The target is a DUF6950 family protein from the Rhizobium/Agrobacterium group.

Target sequence: MMCIEGALRAYVEAAEKQPVVWGESDCSAWAAKWVGAFHGRKLSVPHWRSQVEARQLIAEAGSLAALWTKVLSEYGLQQRYGAPEAGDVGIIETQVAGQVGVIFIHDALVVWRGEPAGARFLRPHPKAIVKVWALI

Starting nanobody, numbered sequentially along the chain: QVQLVESGGGLVQAGGSLRLSCAASGITLGGLPLAWYRQDPGKQRALVARIVDSRFTNYDDSVKGRFTISRDNAKNTVHLQMNSLKPEDTAVYYCNAQDDYYGLEYWGQGTQVTVSS

Predicted complex (target, then binder):
């Protein structure tokens, strides 16, 4: 059966063997490709090839959340104000890395791409959830 | 003080089984991704199995179908059932807990698994 949770599980499994590459499979690039693959249409995103370039883009936008807001609003995703749903994408605030981009799974569990490789999981405190966009 | 303590390692003949256990103190494992890593002499630690919850588990290809990772949140433990062991499974095995929200990672001291031919 094809469903969001099944597609997401396959997407996460594919990432487990892949290194994190800035601009290709970092937390923002990976989440953007998830949205694009699900809808069959690529997101129009700025390009970066390093952490330094990513930080400059974020600084220009004001925050990671602001950058994602610009990209996802142009794509046509709506912000979700209630509880996140499986496949949604969003921004959480972490204590060490600041804002990071994630994909929501279930029970507020999130998955993201952090160095060095594979998929990383966490369950953010509700207050750490900065912004959520509905996949559908 | 956080401590992860592995047990259950040892010497076993090829084709045999071992059950590794990891007990935590000073931290509640529930809600955290848990894993077993292995280390061969002169190499970096490599992921063997990870469990986030019952719906999300991951295994290295070399152990799929032979090893099973499980967690017992009530006992604050994580386990690795190792079946159909091969000499290539010989390594030091480490228990790991990851808390990316705080940027913290916890490791046990390791337990030796030796599989004789």

All structures and effects described here come from a prediction model rather than measurement, and real binding may differ.

## Mutant 1: positions 53 and 101

If D53->N/Y101->F is applied to the binder, predicted binding goes down sharply. In the parent sequence, D53 in CDR2 hydrogen-bonds to target H106, while Y101 in CDR3 rests against target T94, H125 and A128. The mutant gives up a charge and a hydroxyl, but it cannot be placed reliably on the target, and either loss could be responsible.

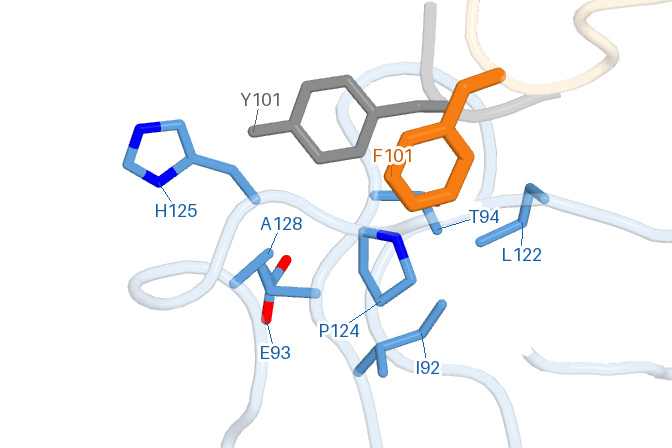
Y101->F near target T94, H125 and A128, with the old side chain gray, the new one orange and target residues blue. These views use one predicted model apiece and draw its polar contacts as dashes; some don't hold up in repeat predictions, and the text doesn't count them.

## Mutant 2: position 101

If the binder undergoes Y101->H, the complex is expected to form much more readily. Histidine trades tyrosine's packing and its backbone bond with target Q95 for a hydrogen bond to the backbone of target R123. Binder D53 gains a salt bridge to that arginine, and binder L47 meets target E16, suggesting that the smaller polar ring lets the nanobody settle better. This becomes the parent sequence.

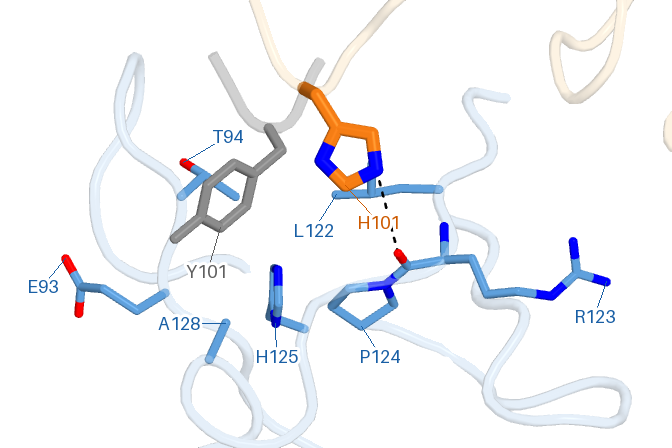
Y101->H beside target T94, R123 and H125.

## Mutant 3: positions 50 and 102

R50->H/Y102->F seems to hurt predicted binding badly. Binder R50 forms a salt bridge with target E16 and lies against target F121, whereas Y102 only grazes target V96. Histidine is shorter than arginine and mostly neutral, so a broken salt bridge is plausible, though there is no dependable structure to check and the edits are not separated.

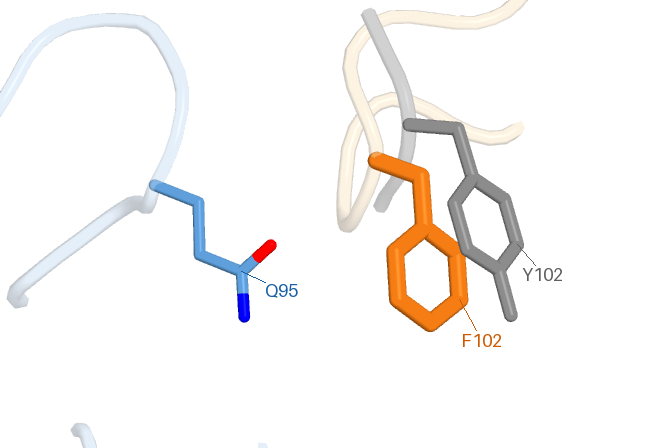
Y102->F next to target Q95.

## Mutant 4: positions 50 and 103

Against this target, R50->W/G103->L is predicted to be strongly unfavorable. Tryptophan cannot replace arginine's charge pairing with target E16. Leucine adds bulk and restricts the backbone where binder G103 just brushes target V96. Either could explain why the model finds no convincing arrangement.

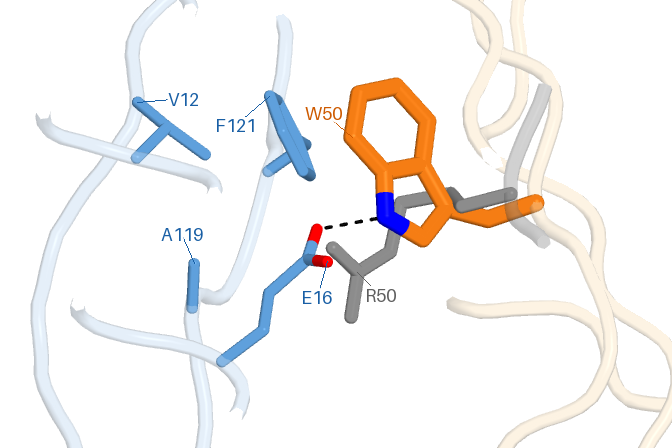
R50->W among target V12, E16, A119 and F121.

## Mutant 5: positions 100 and 102

The predicted binding change for D100->R/Y102->F is a decrease. Binder D100 sits against target W112 and forms a salt bridge with target R120; arginine there merely skims target L122. F102 settles among target T94, A97, V100, W112 and L122, but binder R50 now approaches the like charge of target R120. The added packing apparently fails to repay the poorer charge matching.

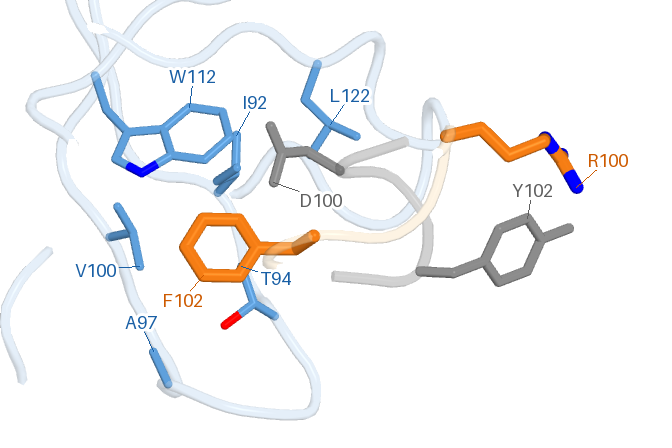
D100->R/Y102->F near target V100, W112 and L122, with the old binder overlaid on the new pose.

## Mutant 6: positions 55 and 100

With R55->L/D100->Q applied, binding is expected to fall steeply. Binder R55 pairs with target E5 and D107 and leans on target H106, while D100 pairs with target R120. Both replacements are neutral and cannot keep these salt bridges, a likely reason that no reliable complex emerges.

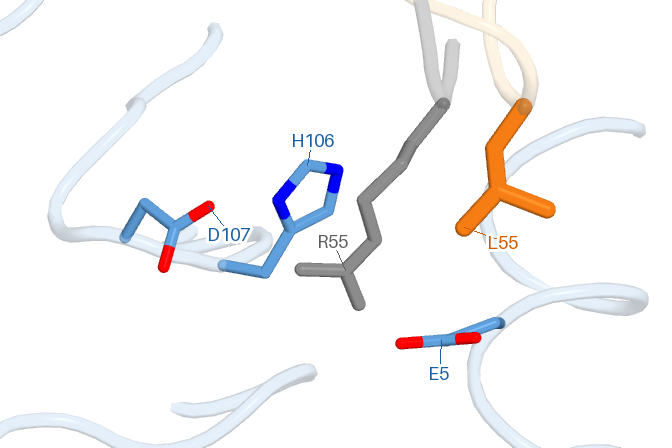
R55->L beside target E5, H106 and D107.

## Mutant 7: positions 56 and 102

If the binder undergoes F56->P/Y102->L, the modelled complex forms far less readily. Binder F56 nestles against target R9, I105 and F121, while Y102 makes little contact. Proline removes the aromatic ring and may distort CDR2, but the mutant's placement is too uncertain to confirm this or to clear leucine of blame.

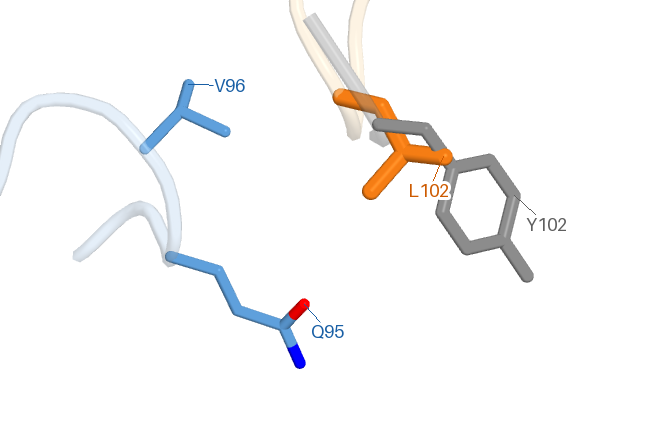
Y102->L near target Q95 and V96, with the mutant overlaid on the parent's pose.

## Mutant 8: positions 59 and 103

Y59->E/G103->E appears to hurt computed binding greatly. Binder Y59 hydrogen-bonds through its backbone to target E13; glutamate hardly reaches that residue, perhaps because the two acids repel. E103 makes more contact than glycine, against target T94 and V96, but binder T57 loses its backbone bond to target R9.

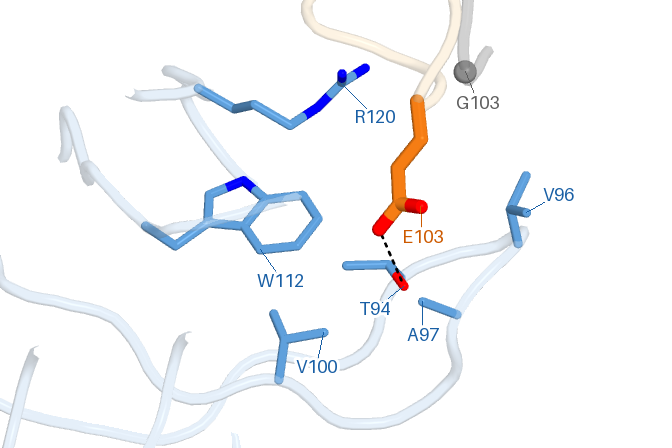
G103->E near target T94, V96, W112 and R120.

## Mutant 9: positions 55 and 57

R55->A/T57->Q is modelled as highly unfavorable. Alanine cannot make arginine's salt bridges to target E5 and D107. Binder T57 bonds to target R9 through its backbone, which glutamine could in principle preserve. Suspicion therefore leans toward position 55, although there is no trustworthy structure to inspect.

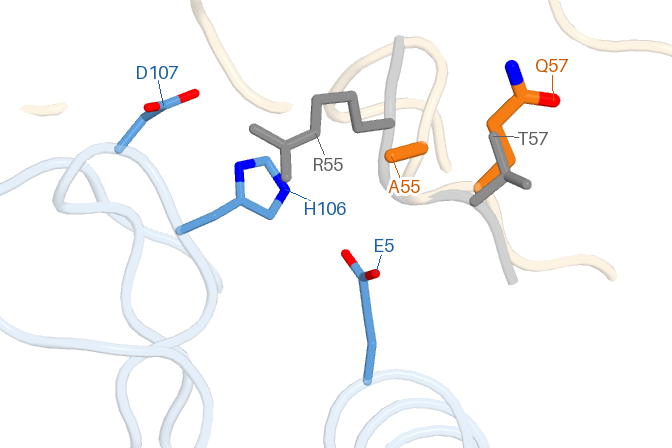
R55->A/T57->Q with target E5, H106 and D107.

## Mutant 10: position 100

For D100->L, the computed change in binding is a large decrease. Leucine lies against target L109, F121 and L122 and makes a backbone bond with target R123, but the salt bridge to target R120 is gone. Binder D53 and R55 also lose their bridges to target R123 and D107. A hydrophobic residue can find new contacts while apparently shifting the binder away from better ones.

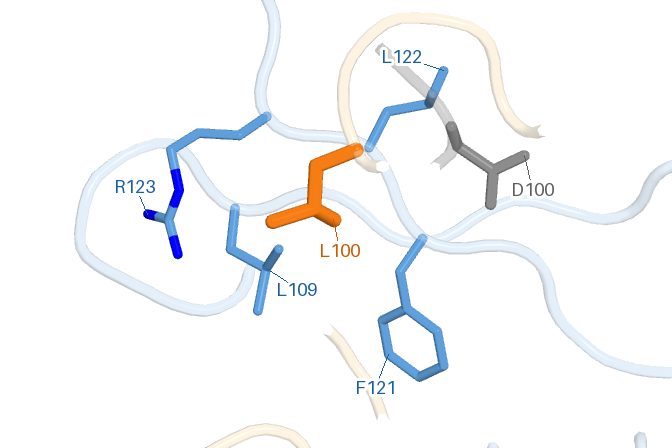
D100->L near target L109, F121, L122 and R123, with the old binder overlaid on the new pose.

## Mutant 11: positions 58 and 98

If N58->T/Q98->R is applied, predicted binding goes up. Threonine keeps the contact with target E13 and adds a hydrogen bond to target E16. Arginine retains glutamine's bond to the backbone of target A119, though it brings positive charge near target R120. Binder D100 also gains a bond to the backbone of target F121. The new bonds may outweigh the repulsion, and both edits enter the parent sequence.

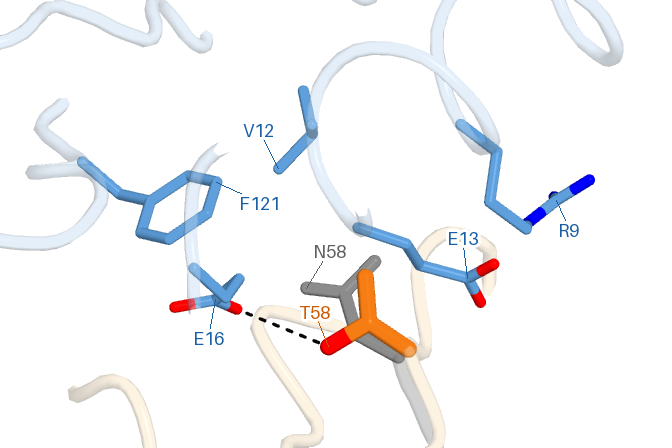
N58->T beside target V12, E13 and E16.

## Mutant 12: positions 98 and 101

After R98->Q/H101->E, the complex is expected to form more readily. Restoring glutamine keeps the bond to target A119 and removes the like charge near target R120. E101 rests against target Q95 and L122, which histidine only grazes in the parent. Binder D100 adds a backbone bond to target R120, and binder E105 reaches target P116. Either edit may contribute, and both are carried forward.

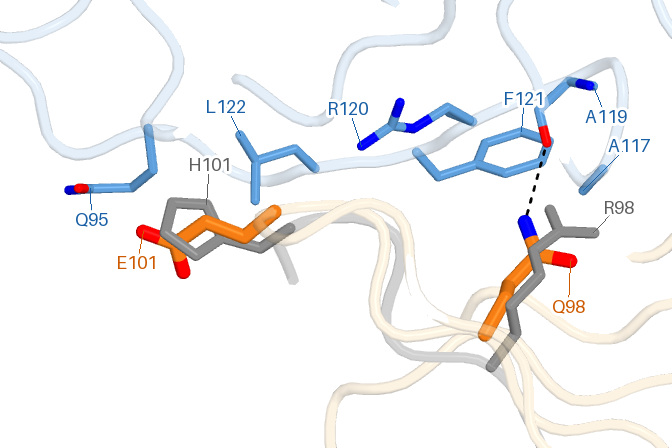
R98->Q/H101->E among target Q95, A119, R120 and L122.

## Mutant 13: position 55

R55->Y seems to hurt modelled binding severely. Tyrosine might still lie against target H106, but it cannot form arginine's salt bridge to target D107. This edit alone leaves the binder without a reliable placement. Together with the leucine and alanine mutants, it suggests that this site needs a long, positive side chain.

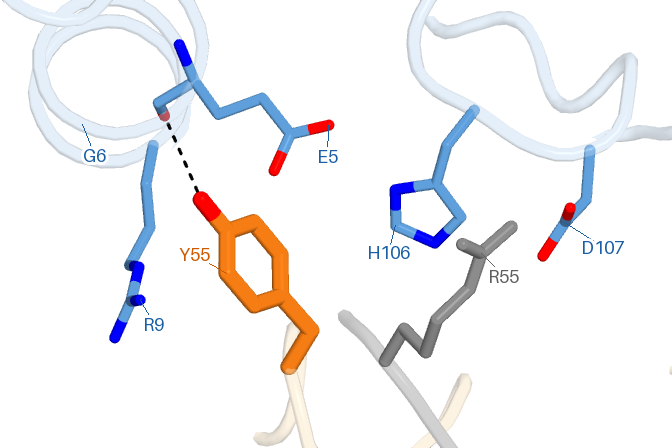
R55->Y near target E5, R9, H106 and D107.

## Mutant 14: position 102

Y102->W is predicted to be very unfavorable. In the current parent, tyrosine lies against target Q95 and V96, whereas tryptophan scarcely meets V96. Binder T58 stops packing against target E16, binder D100 loses its backbone bond to target R120, and binder E105 leaves target P116. The larger ring may unseat the loop.

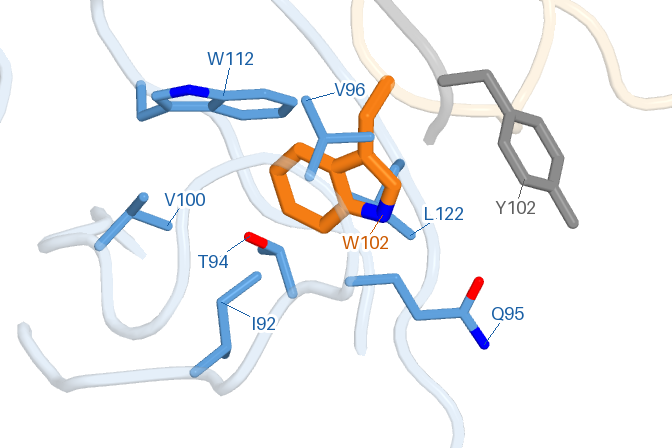
Y102->W near target Q95, V96 and W112.

## Mutant 15: position 101

The expected binding change for E101->A is a large decrease. Alanine loses glutamate's packing on target Q95 and L122, keeping only glancing contact with target V96 and L122. Binder D100 gains contact with target W112 but loses hydrogen bonds to target R120 and F121, so the side chain at 101 may help position its neighbor.

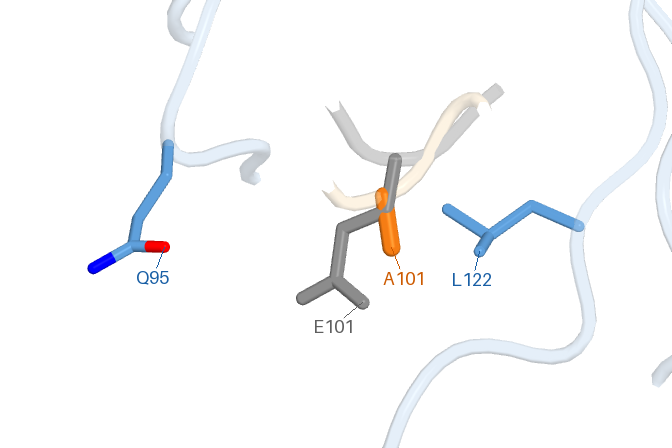
E101->A beside target Q95 and L122.

## Mutant 16: positions 53 and 57

Applying D53->T/T57->R sends predicted binding far down. Threonine keeps the hydrogen bond to target H106 but loses the salt bridge to target R123. R57 makes a backbone bond to target R9, which T57 only brushes in the parent. Despite some new contacts, binder V52, R55 and F56 lose their respective interactions with target L109, D107 and F121, suggesting that the pair of edits displaces CDR2.

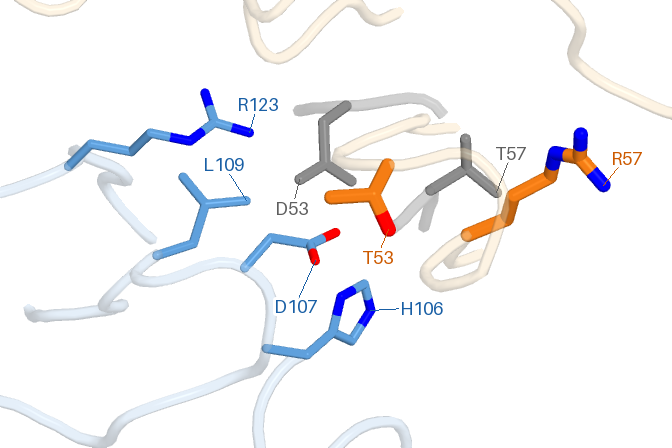
D53->T/T57->R with target H106, D107, L109 and R123.

## What this target wants from a binder

The best design is mutant 12, which differs from the start by N58->T/Y101->E and is predicted to bind far better, in a confidently modelled complex.

Final sequence: QVQLVESGGGLVQAGGSLRLSCAASGITLGGLPLAWYRQDPGKQRALVARIVDSRFTTYDDSVKGRFTISRDNAKNTVHLQMNSLKPEDTAVYYCNAQDDEYGLEYWGQGTQVTVSS

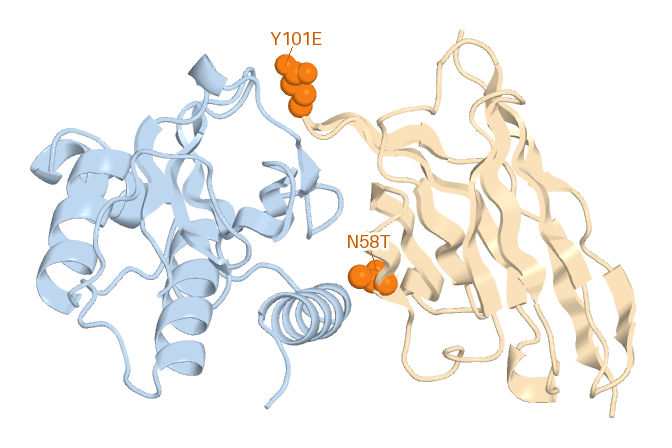
The whole final complex, with the target pale blue, the binder pale orange and the side chains of N58->T/Y101->E as orange spheres.

The predictions favor matched charges around a hydrophobic center. Binder P33, V52 and F56 gather on target F121, while binder R50, D53, R55 and D100 pair with target E16, R123, D107 and R120, respectively. Single edits support keeping arginine at 55 and aspartate at 100; the case for R50, D53 and the aromatic F56 rests on contacts and paired edits.

Around these, the predictions favor a small hydrogen-bonding threonine at binder position 58 and neutral glutamine at 98, though neither is tested alone. Position 101 does best with a medium-sized polar side chain, glutamate or histidine, and 102 prefers tyrosine to tryptophan. They disfavor neutralizing or reversing the paired charges, trimming 101 to alanine, and gaining hydrophobic contact at the cost of existing salt bridges.